Q: What surface of the target does this binder cover?

A: Mostly loops. The target is a transcription factor zinc-finger domain-containing protein from Gammaproteobacteria. The binder lies across a cysteine-bearing loop, the acidic end of a helix and a long loop offering methionines, a tyrosine and exposed backbone. All the structures and binding effects discussed here are computed, not measured.

Q: The target's sequence is: MRYRFACSVDEEEDSSMQCPKCYGEMAKVSDDPVRVDQCSECHGLYFAQLDRQILEEIGSDTEIDSGDESLGAEYNEMVYVDCPKCNKMMDQRLTDNPVHIRFELCTSCHSGFLDAGELRQYMTEEYIEGFRALLPGE

The starting minibinder, 70 residues long, is: QSVYARAMENPEAKALYERIIAFIKEAAEKGDSYYYEVAMRIAQSLINYADSEKKIKAVERKLLDLIARQ

Predicted starting complex, target first:
Amino acid sequence: MRYRFACSVDEEEDSSMQCPKCYGEMAKVSDDPVRVDQCSECHGLYFAQLDRQILEEIGSDTEIDSGDESLGAEYNEMVYVDCPKCNKMMDQRLTDNPVHIRFELCTSCHSGFLDAGELRQYMTEEYIEGFRALLPGE
Amino acid sequence: QSVYARAMENPEAKALYERIIAFIKEAAEKGDSYYYEVAMRIAQSLINYADSEKKIKAVERKLLDLIARQ
């Protein structure tokens, strides 16, 4: 495989990135409203950007969170996730009620990582206001 | 038996933990608070997952990546 060809934009080269949590192979699952990749090993979701505007554009659509929530629970205690763009530790964010859900947010580029099942849970009426409050934006 | 004590019964986890502790000591001696904090989180992740060879390997990869970044 040619290095220069692998770096070109004539193919979707970014679709084979490694998972920032577990190093599993990532695959693109959405480009709209933002690029989202899903890990084949832990089923976690990497959002190229996760802020209040992106959340509003997603609305109640959680179909991209198709992963196994028991895998998500297994990986919840991996407490260091590195931002692949900024090469620094992502910030852990927790909802105020309950404190069972953690996600990762890069404070520099606002990329985000959610374990499998977390987007589905955050988008419920019970969690959505607390989740929105933890995101950057207005 | 504590989660730490159970983790140390696994020789692979114990060996990796000792490497992480050495890195923590080095970061503390240099006054490098960022690398100290990151390494502490890597150590905690190891303790949390010491019963899974796959997750131990992921933790080792995080340490190696951190070392390479220095």

How are its variants compared?

A: Each is made from the best design so far, the reference, and judged against it. The first reference is the starting binder, which meets the target through helices 3 and 4.

Q: What happens with K55→N and K62→F, both in binder helix 4?

A: Computed binding goes down sharply. In the reference, K55 forms a salt bridge with target E74, while K62 hydrogen-bonds to the backbone of target P20, K21 and Y80. Asparagine lacks the charge, and a phenylalanine ring cannot donate those bonds. The variant has no reliable bound structure, and the two effects cannot be separated.

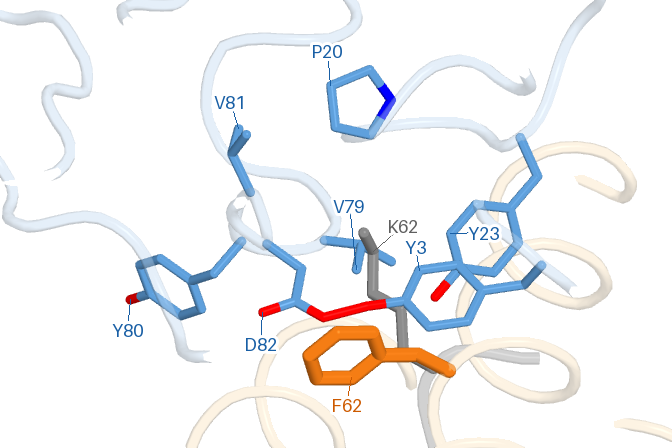
K62→F near target P20, Y23 and Y80, with the old side chain in gray, the new one in orange and target residues in blue. Only one of the repeated predictions is pictured each time, with dashes for its possible hydrogen bonds; only those that persist from model to model count as bonds in the text.

Q: And K54→R, in the same helix?

A: Predicted affinity holds steady, so K54 stays. Both side chains form a salt bridge with target E41. Arginine also rests against that glutamate and hydrogen-bonds to the backbone of target C22, with no evident benefit. The shared positive charge may be all this position needs.

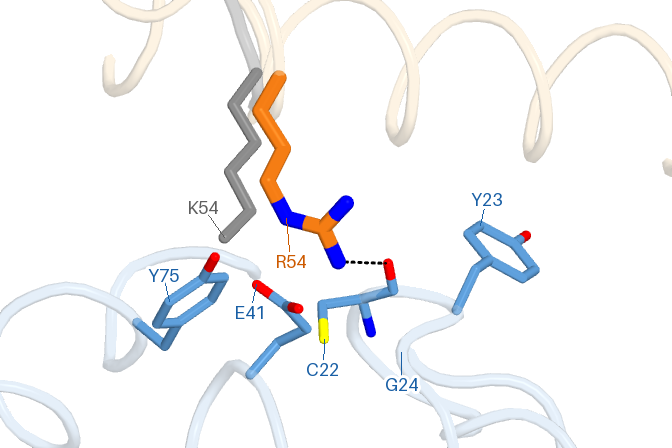
K54→R beside target C22, Y23 and E41.

Q: What about E37→D, in helix 3?

A: Computed binding is essentially unchanged, and the swap is not kept. E37 lies against target M89, whereas aspartate, one carbon shorter, makes no lasting contact. That interaction seems to contribute little.

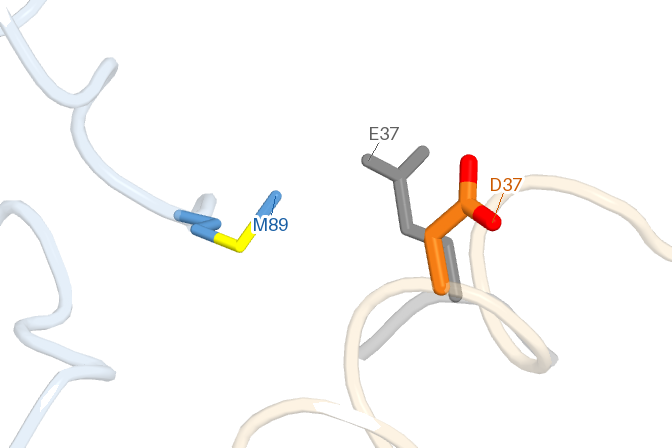
E37→D with target M89.

Q: How does V38→Y in helix 3 fare together with K62→W?

A: Predicted affinity decreases steeply. V38 normally fits against target Y80 and M89, and K62 sits among target Y23, M78 and Y80. Large rings might crowd both sites, but the variant cannot be placed with confidence, and neither swap can be blamed alone.

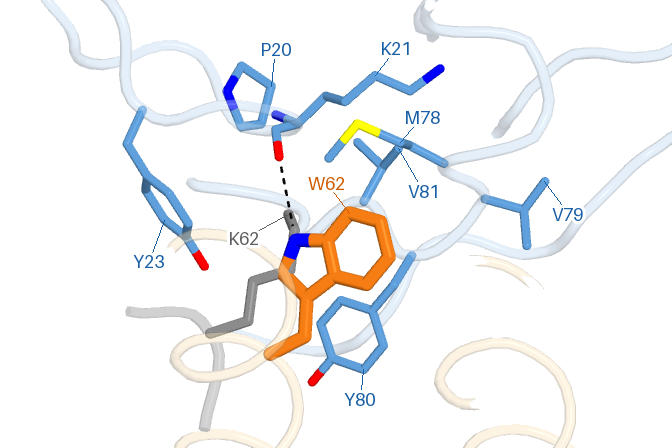
K62→W among target P20, K21, Y23, M78 and Y80.

Q: What does Y34→W do in helix 3?

A: Computed binding goes down. The tyrosine leans on target K88 and hydrogen-bonds to the backbone of target M89, while tryptophan only grazes M89. Farther along, binder Q44, S45 and N48 lose contacts with target V79, M78 and E77, respectively, suggesting that the larger ring disturbs how the helix sits.

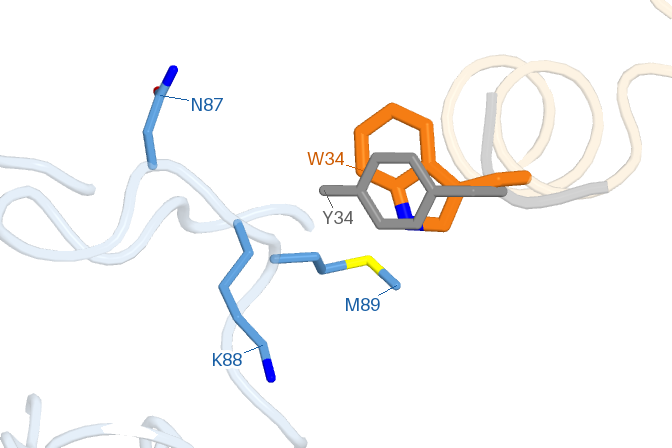
Y34→W next to target N87, K88 and M89.

Q: And R69→F, at the end of helix 4?

A: Predicted affinity decreases. Arginine forms a salt bridge with target D82 and hydrogen-bonds to target Y80 and the N87 backbone. Phenylalanine merely brushes D82 and N87. Binder R41 gains contact with target V79, but that apparently cannot replace the polar network.

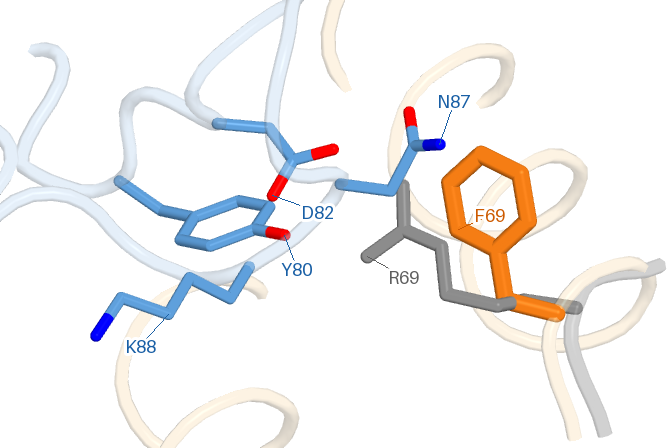
R69→F near target Y80, D82 and N87.

Q: What about R69→K?

A: Computed binding stays level, and the reference keeps arginine. Lysine reproduces the salt bridge to target D82 and the hydrogen bonds to target Y80 and N87. The position appears to favor a positive hydrogen-bond donor, with either shape serving.

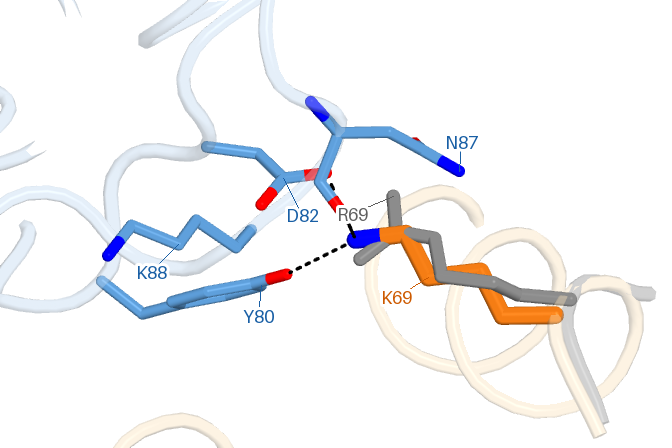
R69→K near target Y80, D82 and N87.

Q: What follows from Y49→R, in helix 3?

A: A large decrease in predicted affinity. Y49 nestles against target E74, Y75, E77 and M78 and hydrogen-bonds to their backbone. No dependable complex emerges for arginine, so the cause is uncertain, but its flexible, charged side chain may be a poor substitute for the ring's nonpolar surface.

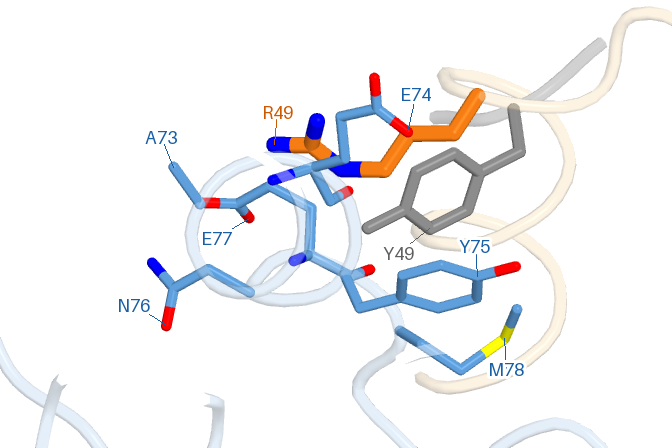
Y49→R, laid onto the reference's pose, with target E74, Y75, E77 and M78.

Q: And K55→E?

A: Computed binding goes far down. The lysine pairs with target E74 and lies along target Y75. Glutamate would set one negative charge against another, so repulsion is a likely cause, although the variant's position on the target is too uncertain to show it.

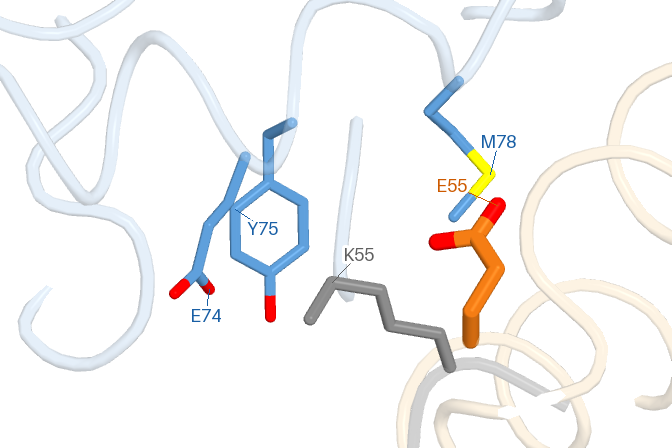
K55→E, laid onto the reference's pose, with target E74, Y75 and M78.

Q: How about the helix 4 neighbors R61→W and K62→Y?

A: Predicted affinity decreases greatly. R61 hydrogen-bonds to target Q18, and both original side chains touch target Y23. The aromatic pair yields no trustworthy bound arrangement. Added bulk and lost polar bonds are plausible causes, with each swap's share unknown.

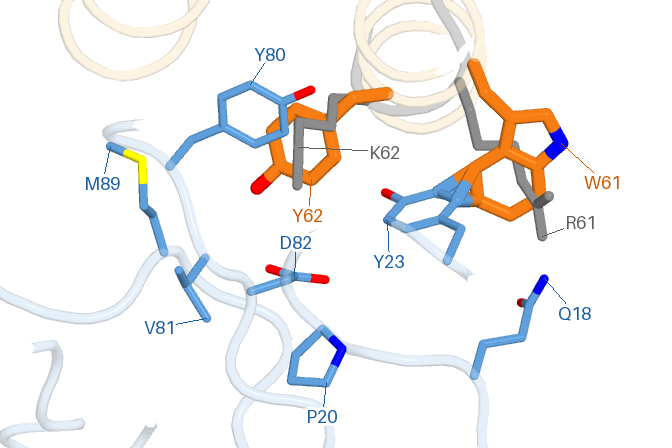
R61→W and K62→Y with target Q18, P20, Y23 and Y80.

Q: What does A58→I do, also in helix 4?

A: Computed binding goes up strongly, and this variant becomes the reference. Alanine reaches only target Y23, while isoleucine meets target C22, Y23 and M78. Binder R41 also gains contact with target V79. The branched hydrocarbon probably fills space between the two target loops that a methyl group leaves open, burying more nonpolar surface.

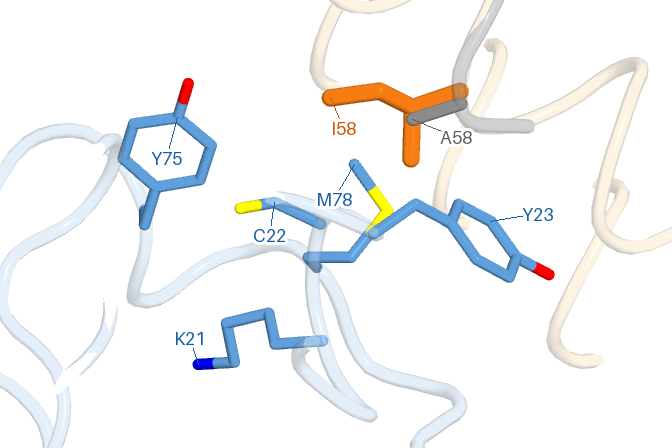
A58→I among target C22, Y23 and M78.

Q: With I58 in place, what about K62→R?

A: Predicted affinity decreases sharply. Arginine keeps its hold on target Y80 but loses the backbone bonds to target P20 and K21 and the contacts with target Y23 and M78. Binder Y34 and E37 also lose packing around target M89. Since the charge is conserved, shape is the likely problem: the broad guanidinium group may not fit where lysine's compact tip does.

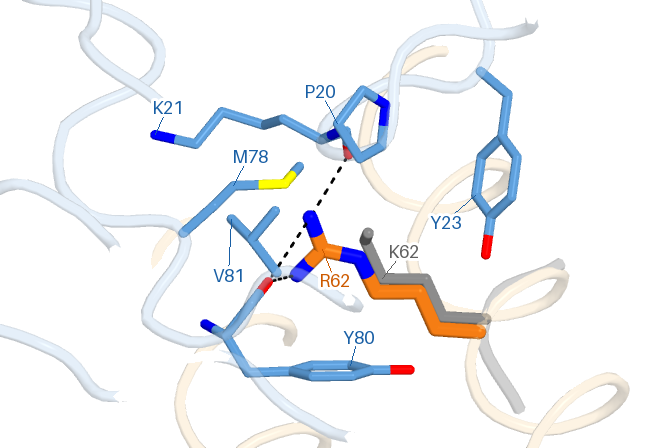
K62→R with target P20, K21, Y23, M78 and Y80.

Q: And Y49→L?

A: Predicted affinity increases, so L49 joins I58 in the reference. Leucine keeps contact with target E77 and M78 while giving up tyrosine's backbone hydrogen bonds, and binder N48 gains a hydrogen bond to E77. Some packing also goes, between binder K55 and target E74 and between binder I58 and V59 and target M78. A smaller nonpolar side chain may seat more comfortably, but the contacts alone do not explain the gain.

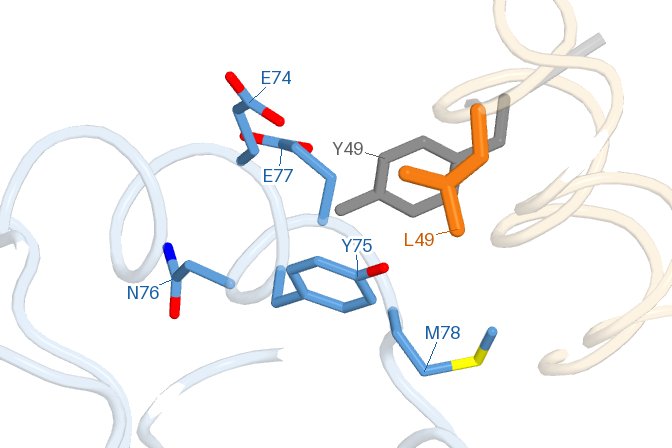
Y49→L beside target E74, Y75, E77 and M78.

Q: What comes of V3→K in helix 1 with L66→A in helix 4?

A: Computed binding goes up, and both swaps are carried forward. V3 has no stable target contact, whereas lysine just reaches target E77, perhaps adding some charge attraction. Position 66 only skims target Y80, before and after. Elsewhere, binder R41 gains a hydrogen bond to the backbone of target M90, and binder R69 settles against target N87. The benefit may be indirect and cannot be assigned to either swap.

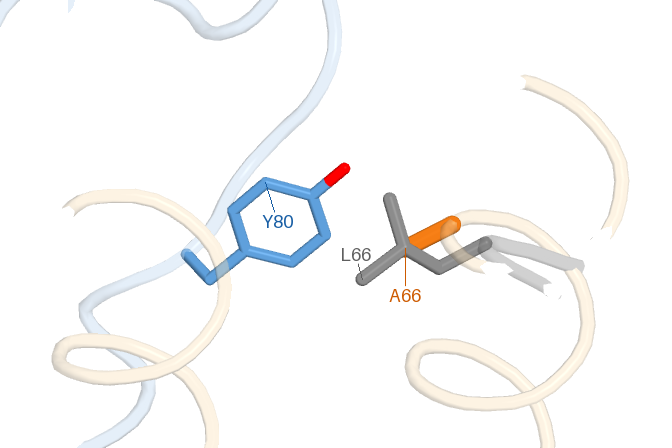
L66→A with target Y80.

Q: How does L49→I combine with K55→F?

A: The pair decreases predicted affinity. Isoleucine touches target E77 but loses target M78. Phenylalanine lies against target E74 and Y75 without lysine's salt bridge, and the bridge from binder K54 to target E41 also disappears. Binder I58 and V59 regain M78, apparently without compensating. Lost charge pairing could be responsible, though so could the altered branching at 49.

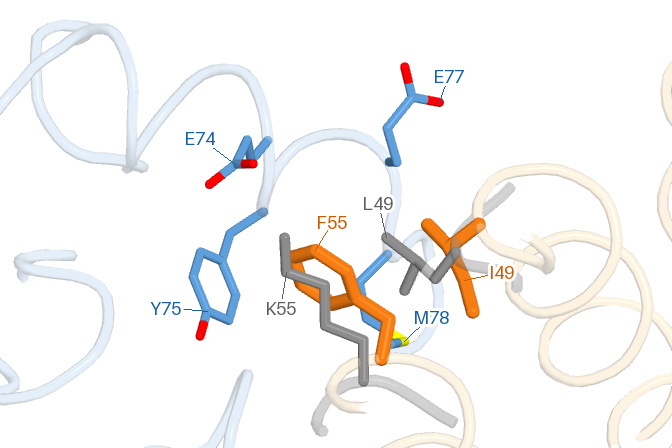
L49→I and K55→F with target E74, Y75, E77 and M78.

Q: And S45→V with L49→P, both in helix 3?

A: Computed binding goes down a long way. Valine still touches target M78 but lacks serine's hydrogen bond to the backbone of target V79. Proline loses leucine's contacts with target E77 and M78, and it tends to distort helices. Binder R41 shifts its hydrogen bond from the backbone of target M90 to that of V79, and binder N48 loses a bond to E77. Either swap could contribute.

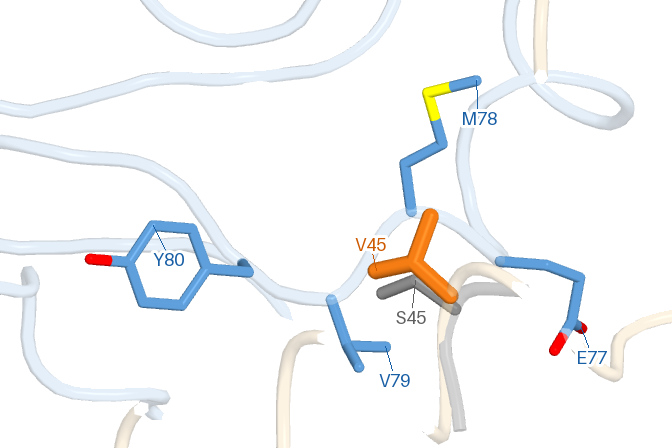
S45→V near target E77, M78, V79 and Y80.

Q: What about K62→L?

A: Predicted affinity decreases. Leucine preserves the packing against target Y23, M78 and Y80, along with the bond from its own backbone to Y23. It cannot hydrogen-bond to the backbone of target P20, K21 and Y80, and binder R41 and N48 lose hydrogen bonds too. This suggests that lysine's carbon chain does only part of the job, with its amino group supplying the rest.

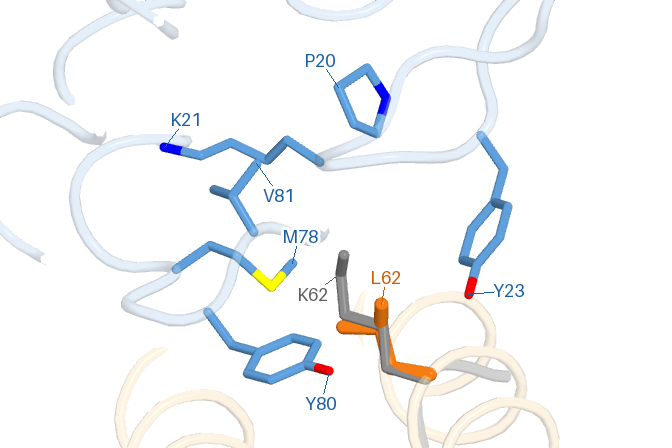
K62→L with target P20, K21, Y23, M78 and Y80.

Q: What happens with R41→K in helix 3 and R61→Q in helix 4?

A: Computed binding hardly moves, and the reference stands. Lysine still lies across target V79, Y80 and M89, and glutamine still touches target Y23. The hydrogen bonds to the target's M90 backbone and Q18 are lost at no apparent net cost.

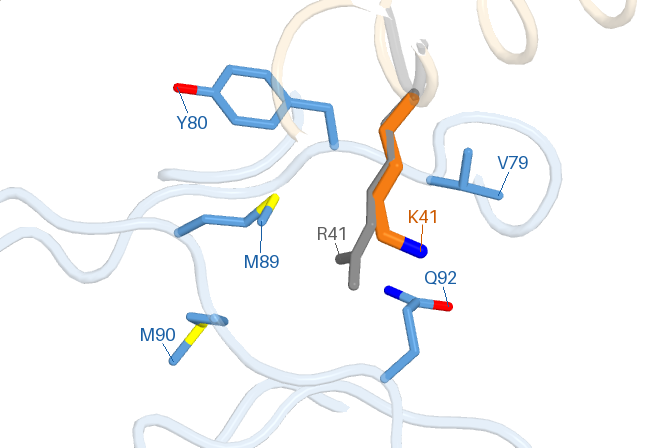
R41→K near target V79, Y80, M89 and M90.

Q: And R61→Q alone?

A: Predicted affinity is about the same, so R61 remains. Glutamine keeps the contact with target Y23 and drops the hydrogen bond to target Q18, which therefore looks dispensable. Comparison with the paired variant suggests that R41→K is also roughly neutral.

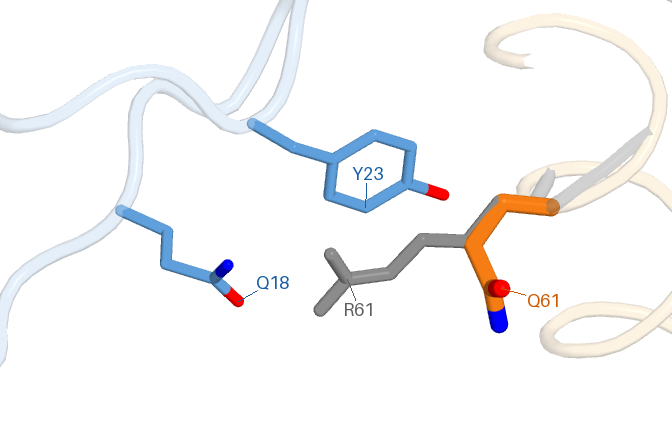
R61→Q with target Q18 and Y23.

Q: Which design is best overall?

A: The one carrying V3→K, Y49→L, A58→I and L66→A. Its predicted affinity is far above the starting binder's, and its interface is modelled with confidence. Its sequence is: QSKYARAMENPEAKALYERIIAFIKEAAEKGDSYYYEVAMRIAQSLINLADSEKKIKIVERKLLDAIARQ

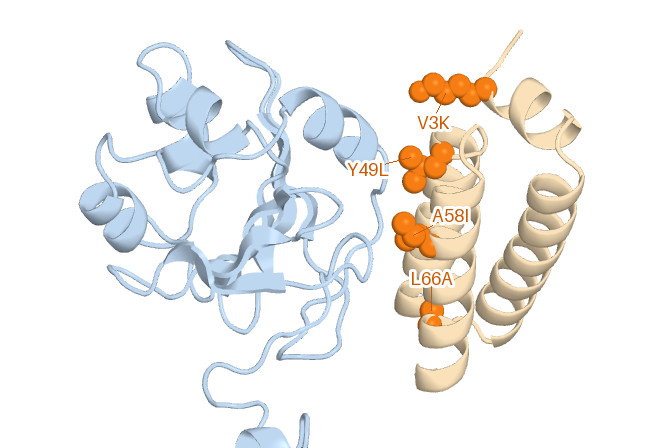
The whole final complex, with the target in pale blue, the binder in pale orange and the side chains that differ from the start as orange spheres.

Q: So what does this target want from a binder?

A: The predictions favor medium-sized nonpolar side chains surrounded by well-placed polar ones. That means isoleucine at binder position 58, against target C22 and Y23, and leucine at 49, against target E77 and M78. Position 62 favors lysine specifically, which both packs and bonds to the target's backbone. Tyrosine is preferred to tryptophan at 34, and positive charges suit 55 and 69, opposite target E74 and D82. Binder K3 and A66 are supported only as a pair, and the case for keeping S45 also rests on a double swap.

Binder positions 37, 41, 54 and 61 tolerate the modest swaps examined. The predictions argue against arginine or leucine at 62, glutamate at 55, arginine at 49 and phenylalanine at 69. Aromatic rings at 62 and proline at 49 also look best avoided, though they appear only alongside other swaps.